Side-chain replacements in a minibinder against a Prevotella response regulator

The target is a response regulator transcription factor from Prevotella, or possibly one domain of it.

Target sequence: MKRVNFITTINYADCISDQTADLLPFYIKSAKAMDCLVSNRILLIDYHDGYLPYVPDDFPFSNDNVVKDIDYCVKNMFSEVQIKEIREIDSAFYSFLKTLSNEQKTQCILHTDLCMFINGNKTLLHRTITPYVLDVNGDVWLSLCAFTFPSRANTGNAIIKMKRSKCHYQYNNGCWDISTNTELTEIESRILSLSTTGLSAMQIGSFMHLSEATIKSHKQAIFKKLGVLNISEAISYVVDYDLL

Starting binder sequence: MTEEELIEMAKELKDKIEEMKKSDEDPDPDEILELLVQMLVIAQKLGDSNINSIFSLMSTLTQIMSKGNPSEVAKELGKSMEKIDARMEKFMNS

Here is the predicted structure of the unmutated complex.
């Protein structure tokens, strides 16, 4: 039995108009432009043909002489356990997208922490995926994918963020549970936001009319809630997961 | 990139958007991408490197490419440019 591509198994030739298909070189050019300008690594994912129309030159497997097959890349980046988790999360995300209008689909962002293994060494990656171009049936043709390599030690759950929403969806064994931003209070969120601008606890306290000691106490509560050790890790986590 | 170069870049972007508002011709996709890339460069120099901003610009691009109306394209670009202008103003006054 031939192994099924975990992203697509269907010939989609009739699902994309010639006019839309003619834009693929432009979408590739656009992804490359973004990748060259930001600290994230940007990929373009083609769900119809199961390949990566764009990868950065310094991405793992650039030396594999244009092997851009998604299954090949995933097999060489992750353990079998992690691959199973990726497939389950991504399948659940695709099912979630089917419940949305086409406009809403392209305003979803999937956030996932993944672990690569290289010679027994773990490397934490934060992966974000957003639907980019849909086919005529409202299924995803192309997604933008971004990777960062966080310095934090903790691994977060997979979440779906809707653009301009404080609510998000937490992954739970094949399903998505709605979650509000109840882990962080409004004061805690404000302290984190001010911390991303480089303000000290004393400066934040002056701005918010609270003592430095009160600000530091709130920071400790934030670290406990996020499972991090310091303000740098807290900032890394909330920036990666877009929780501010 | 120098502060003067950022100001000149923003000025050129505004001029191109205004020219587009007056045109009846369909916008060239490569020109639109170049404008959006320049907006992103300015945003990064002003301290905005959030990945969601990048995805928002790319979503704007797909909406623009689907419309084909120069007036609507210029309107969407103008909204993005207003955010850049506001941040440039704050940056120069600090």
């Amino acid at each position: 039995m031939k192994r099924v591509n975990f992203i697509t198994t269907i010939n989609y030739a009739d699902c994309i108009s010639d006019q839309t298909a003619d834009l693929l070189p432009f979408y590739i050019k656009s992804a490359k432009a973004m990748d060259c300008l930001v600290s994230n690594r940007i990929l373009l994912i083609d769900y119809h043909d199961g390949y990566l129309p764009y990868v950065p030159d310094d991405f793992p497997f650039s030396n594999d002489n244009v092997v851009k097959d998604i299954d090949y890349c995933v097999k060489n980046m992750f353990s079998e356990v992690q691959i199973k988790e990726i497939r389950e999360i991504d399948s659940a995300f695709y099912s979630f997208l089917k419940t949305l209008s086409n406009e809403q689909k392209t305003q979803c962002i999937l956030h996932t922490d993944l672990c690569m293994f290289i010679n027994g060494n773990k490397t934490l990656l934060h992966r974000t995926i957003t639907p980019y171009v849909l086919d005529v049936n409202g299924d995803v043709w192309l997604s933008l994918c971004a990777f960062t390599f966080p310095s934090r030690a903790n691994t977060g759950n997979a979440i779906i963020k809707m653009k301009r929403s404080k609510c998000h969806y937490q992954y739970n064994n094949g399903c998505w549970d709605i979650s509000t931003n109840t882990e962080l209070t409004e004061i805690e969120s404000r302290i984190l936001s001010l911390s991303t601008t480089g303000l000290s606890a004393m400066q934040i306290g002056s701005f918010m009319h609270l003592s430095e000691a009160t600000i530091k106490s709130h920071k400790q509560a934030i670290f406990k809630k996020l499972g991090v050790l310091n303000i740098s890790e807290a900032i890394s986590y909330v920036v990666d997961y877009d929780l501010l | 990139m120098t502060e003067e170069e950022l100001i000149e870049m923003a000025k050129e972007l505004k001029d191109k958007i205004e020219e587009m508002k007056k045109s009846d011709e369909d916008p060239d996709p490569d020109e639109i991408l170049e404008l959006l890339v320049q907006m992103l460069v300015i945003a990064q120099k002003l301290g905005d490197s959030n990945i969601n901003s990048i995805f928002s610009l790319m979503s704007t691009l797909t909406q623009i490419m689907s419309k084909g109306n120069p007036s609507e394209v210029a309107k969407e670009l103008g909204k993005s440019m207003e955010k850049i202008d506001a941040r440039m103003e704050k940056f120069m006054n600090s």

All structures and binding effects here are computed, not measured, and may be mistaken.

Mutant 1. Flag on V37E + I51R + S56A: possible large affinity loss. In the starting binder, Val37 on helix 2 rests against target Leu37. On helix 3, Ile51 meets target Asn40 and Ala146, and Ser56 grazes target Lys163. The mutant has no reliable pose, so its contacts are unknown. Charging two nonpolar contact residues may be costly, but the three effects cannot be separated.

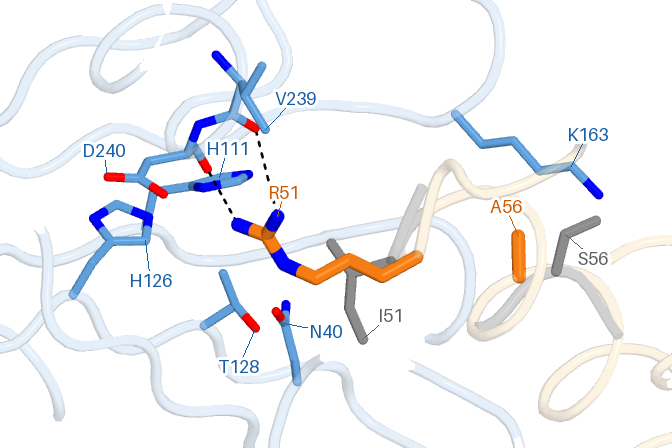
I51R + S56A near target Asn40, His111, Thr128 and Lys163, with old side chains in gray, new ones in orange and target residues in blue. In every panel, a dashed line is a polar contact in that particular model; the text goes by what most predictions agree on, which may be fewer bonds.

Mutant 2. Within the binder, the L33Q + F55K + M58I change sharply decreases its predicted affinity for the target. Binder Leu33 lies against Phe26, Lys29 and Ser30 of a target helix. Binder Phe55 covers target strand residues Ile109, Thr128, Thr130 and Leu144, while binder Met58 spans target Ser30, Met34, Tyr132 and Leu144. No dependable complex emerges, plausibly because polar and charged groups are expensive to bury on these surfaces.

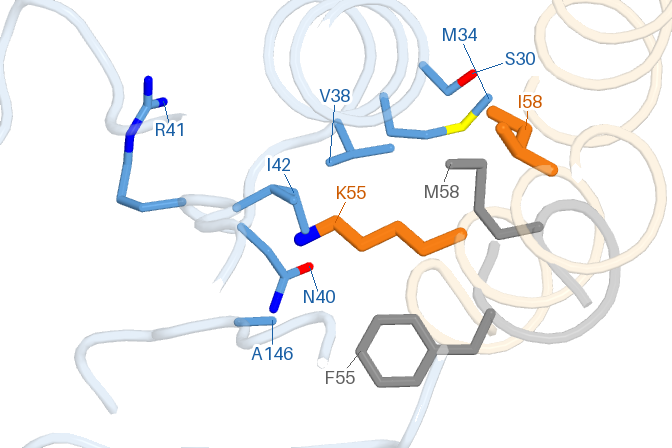
F55K + M58I laid onto the earlier design's pose, with target Ser30, Met34, Val38 and Ile42.

Mutant 3. The L33P variant is predicted to be a worse binder than the running best. Its placement is uncertain, with no assurance that anything replaces the leucine's contacts to target Phe26, Lys29 and Ser30. Proline has less reach and no backbone NH for a helical hydrogen bond, so it may disturb binder helix 2 as well as the packing.

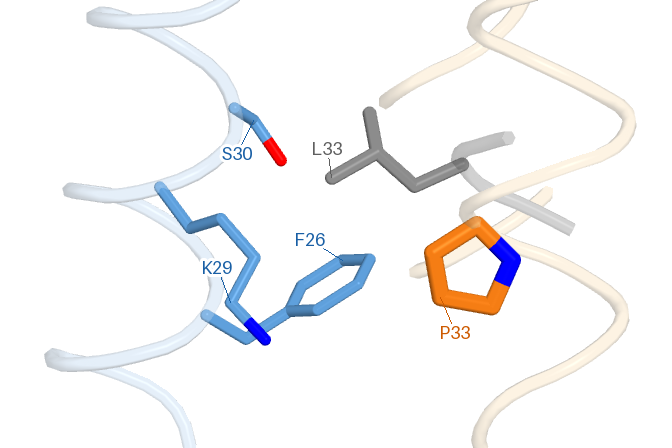
L33P laid onto the earlier design's pose, beside target Phe26, Lys29 and Ser30.

Mutant 4. Consider F55R + M58W. Relative to the running best, the computed affinity of this binder for the target is greatly lowered. The pose is again unresolved. Like the earlier lysine, binder Arg55 would bring a charge to the uncharged patch around target Ile109 and Leu144. Binder Trp58 may also be too bulky for the space by target Met34. Either could be responsible.

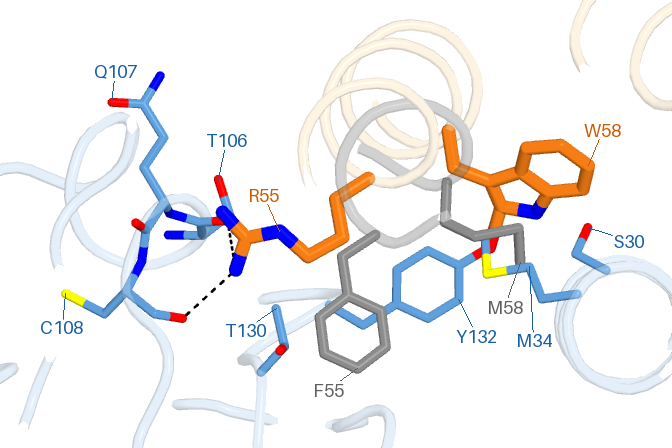
F55R + M58W with target Ser30, Met34, Thr130 and Tyr132.

Mutant 5. Flag on V37I + I51V + L61V: possible no-op for affinity. Binder position 37 trades target Leu37 for Ala33, binder Val51 keeps target Asn40 but loses Ala146, and binder Val61 only brushes target Phe26. Elsewhere, binder Ile32 picks up target Phe26 and binder Met65 reaches target Leu23. These modest nonpolar gains and losses seem to cancel, and the starting design remains the running best.

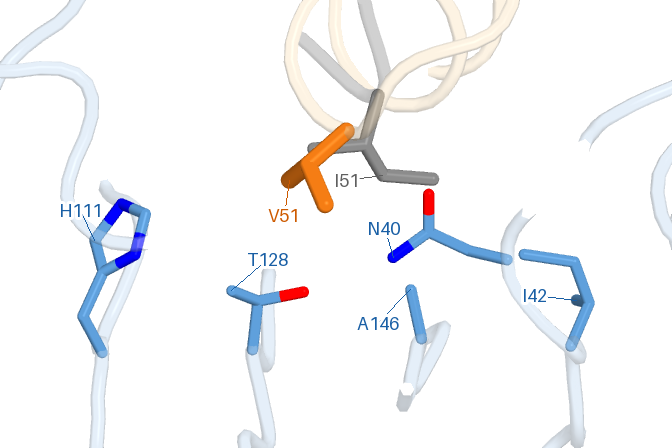
I51V with target Asn40, Ile42 and Ala146.

Mutant 6. Within the binder, the V41M change does not appreciably alter its predicted affinity for the target. On binder helix 2, methionine leans on target Leu37 just as valine does, and its extra length finds no further partner. A new contact between binder Met65 and target Leu23 brings no evident benefit. The replacement is not kept.

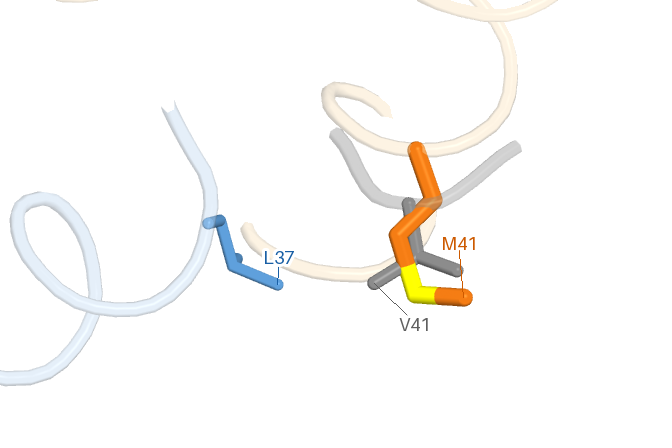
V41M beside target Leu37.

Mutant 7. The D30N + L33I variant looks, by computation, like a worse binder than the running best. The model cannot settle on a pose. Neutralizing binder Asp30 removes the charge behind its salt bridge with target Lys29. Isoleucine at binder position 33 stays hydrophobic but branches nearer the backbone, and may fit target Phe26 and Ser30 less well. Neither replacement is tested alone.

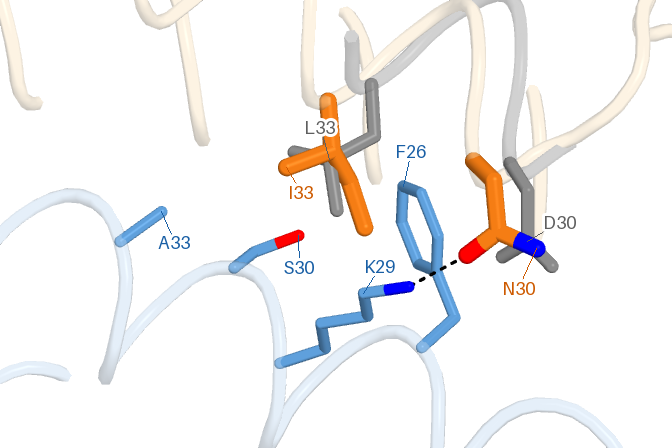
D30N + L33I with target Phe26, Lys29, Ser30 and Ala33.

Mutant 8. Consider N52Y + F55I + L61V. Relative to the running best, the predicted affinity of this binder is greatly raised. Binder Asn52 touches and hydrogen-bonds to target Asp242 alone. Tyrosine there extends across target Ile109, His111, Thr128, Asp240 and Asp242, and hydrogen-bonds to the Asp240 backbone. The smaller binder Ile55 retains only target Thr130, so the new ring appears to take over part of the surface the phenylalanine vacates. Binder Val61 has little contact with target Phe26, which binder Ile32 now meets. Binder Pro29 also gains target Leu23, and binder Thr60 hydrogen-bonds to target Lys163. The credit belongs to the set, and all three replacements carry forward.

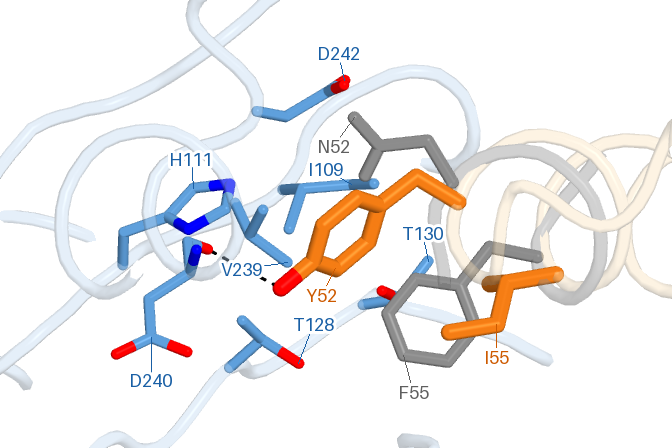
N52Y + F55I with target Ile109, His111, Thr128, Thr130, Asp240 and Asp242.

Mutant 9. Flag on V37K + L40I: possible affinity gain. In the running best, binder Val37 only skims target Ala33 and Leu37, whereas lysine packs against both. Its long hydrocarbon stem may supply the contact while the charged tip stays in water. Binder position 40 keeps its contact with target Leu37, and the hydrogen bond from binder Thr60 to target Lys163 disappears. Both replacements are kept, their separate contributions unknown.

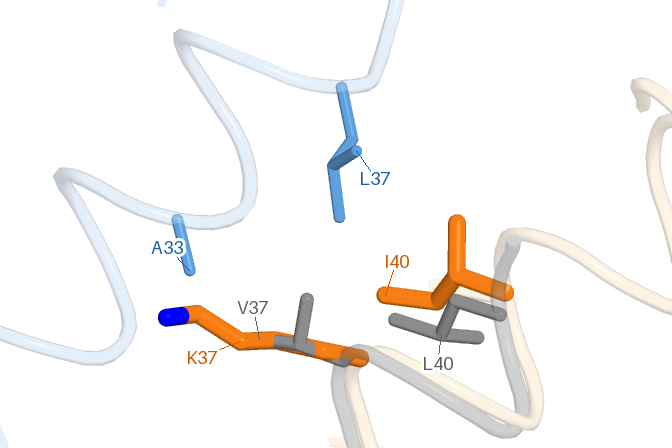
V37K + L40I beside target Ala33 and Leu37.

Mutant 10. Within the binder, the Y52F change decreases its predicted affinity for the target. The ring still lies on target Ile109, His111, Thr128 and Asp242, but both the packing against target Asp240 and the hydrogen bond to its backbone are gone. Since only a hydroxyl is removed, that group appears to anchor the ring at this polar edge. Binder Tyr52 stays.

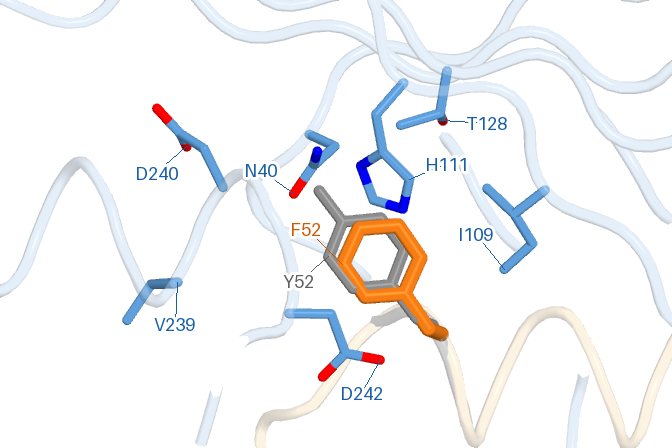
Y52F with target Ile109, His111, Thr128, Asp240 and Asp242.

Mutant 11. The M58F variant looks like a better binder than the running best in the prediction. Binder Met58 by now contacts only target Ser30 and Met34, and phenylalanine keeps both while adding Ala33. A flat, nonpolar ring probably covers this face of the target helix more fully. Binder Gln63 also gains a hydrogen bond to the backbone of target Tyr132, while binder Ile54 loses target Met34. Phe58 joins the running best.

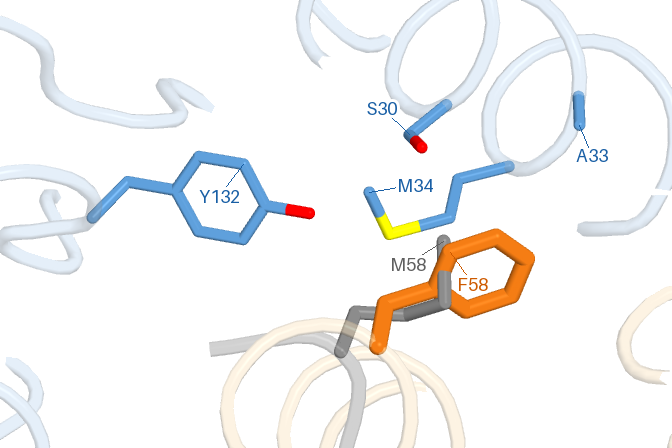
M58F with target Ser30, Ala33, Met34 and Tyr132.

Mutant 12. Consider Y52N + T62V. Relative to the running best, the modelled affinity is lowered. Back at asparagine, binder position 52 touches only target Ile109 and Asp242 and loses the bond to the Asp240 backbone. Binder Val62 keeps target Tyr27 and Tyr132 and adds Phe26, but cannot make threonine's hydrogen bond to Tyr132. The bond from binder Ser56 to target Lys163 goes too. The extra nonpolar contact apparently fails to offset these losses, and the pair is dropped.

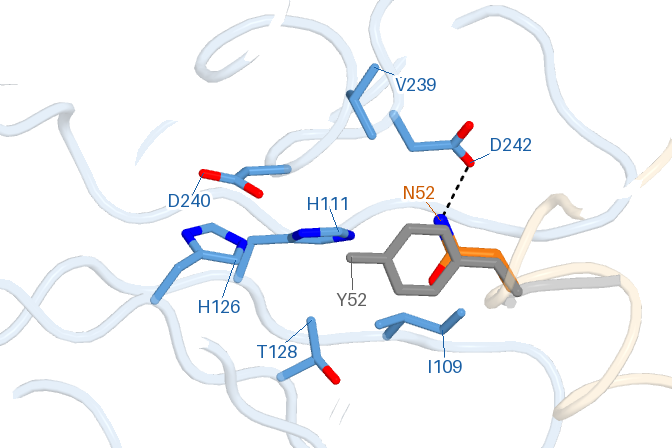
Y52N with target Ile109, His111, Thr128, Asp240 and Asp242.

Mutant 13. Flag on I51L + F58Y: possible large affinity loss. In the running best, binder Ile51 sits against target loop residues Val38 and Asn40, and binder Phe58 against target Ser30, Ala33 and Met34. The mutant yields no trustworthy pose. Tyrosine might bury a hydroxyl without a partner, or leucine's different branching might suit the loop poorly. No contacts are available to decide between these explanations.

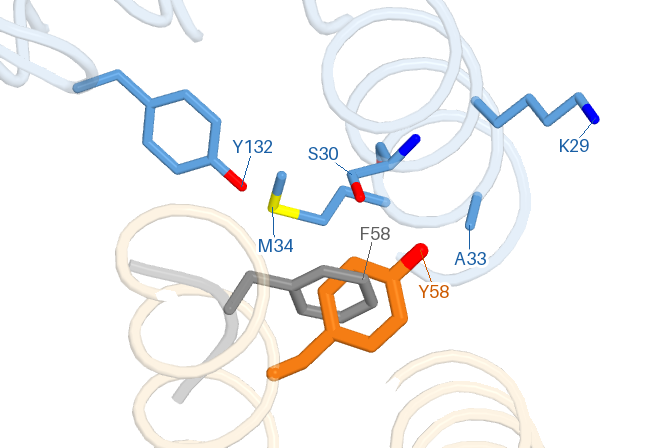
F58Y laid onto the earlier design's pose, with target Ser30, Ala33, Met34 and Tyr132.

Mutant 14. Within the binder, the S56M + S59M + V61F change steeply decreases its expected affinity for the target. Binder Ser56 hydrogen-bonds to target Lys163, Ser59 sits against target Tyr132, and Val61 hardly reaches target Phe26. All three positions on binder helix 3 become larger, and the complex is no longer well defined. Crowding and the loss of the serine hydrogen bond are plausible causes.

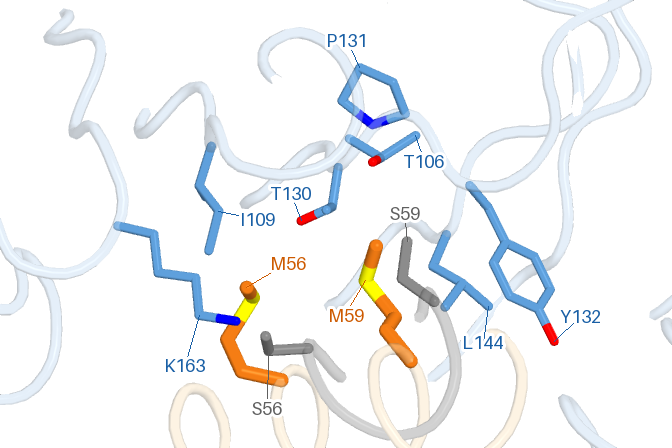
S56M + S59M with target Thr130, Tyr132, Leu144 and Lys163.

Mutant 15. The L33T variant looks like a worse binder than the running best, as modelled. Binder Leu33 packs against target Lys29 and Ser30, while threonine makes only glancing contact with those two, Phe26 and Ala33. The shorter, more polar side chain probably leaves this space underfilled. Together with the glutamine, proline and isoleucine mutants, this suggests that leucine's reach and shape both matter.

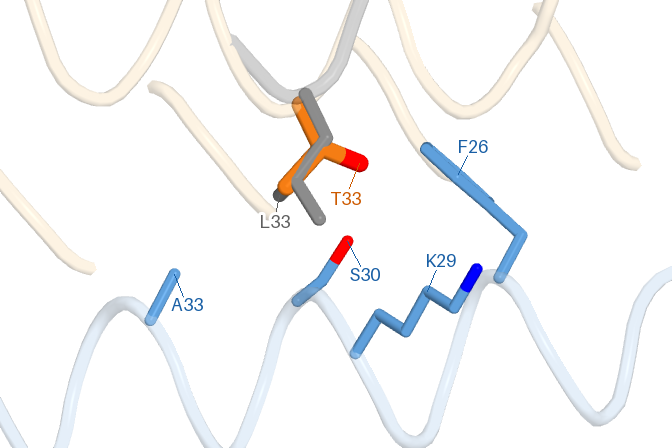
L33T with target Phe26, Lys29, Ser30 and Ala33.

The overall best is mutant 11, carrying V37K + L40I + N52Y + F55I + M58F + L61V. It has a confidently modelled interface and is predicted to bind far better than the starting design.

Final binder sequence: MTEEELIEMAKELKDKIEEMKKSDEDPDPDEILELLKQMIVIAQKLGDSNIYSIISLFSTVTQIMSKGNPSEVAKELGKSMEKIDARMEKFMNS

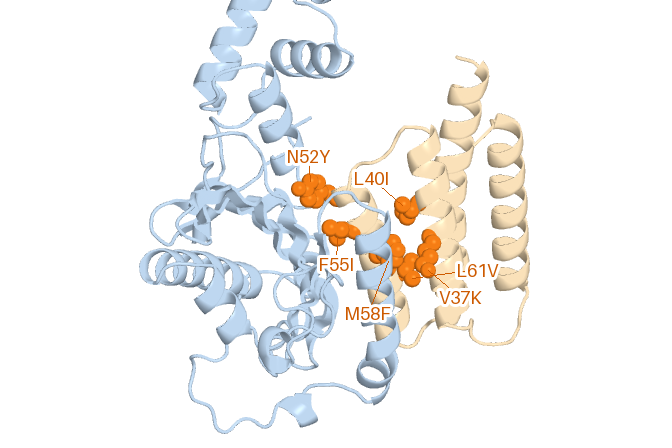
The whole final complex, with the target in pale blue, the binder in pale orange and side chains that differ from the start as orange spheres.

Along the target helix from Phe26 to Leu37, the predictions favor well-fitted hydrocarbon surfaces: leucine at binder position 33 and phenylalanine at 58, with Lys37 and Ile40 supported as a pair. Over the target strands they favor binder Tyr52, whose ring covers target Ile109, His111 and Thr128 and whose hydroxyl appears to bind the Asp240 backbone, accompanied by a nonpolar Ile55. The best model also retains the salt bridge from binder Asp30 to target Lys29, and hydrogen bonds from binder Ser56 to target Lys163 and binder Thr62 to target Tyr132, though none is tested in isolation.

Single replacements argue against proline or threonine at binder position 33 and against removing the hydroxyl at 52. With less certainty, since they come in combinations, the predictions also disfavor positive charge at binder positions 51 and 55, glutamate at 37, tryptophan or tyrosine at 58, and added bulk across 56, 59 and 61.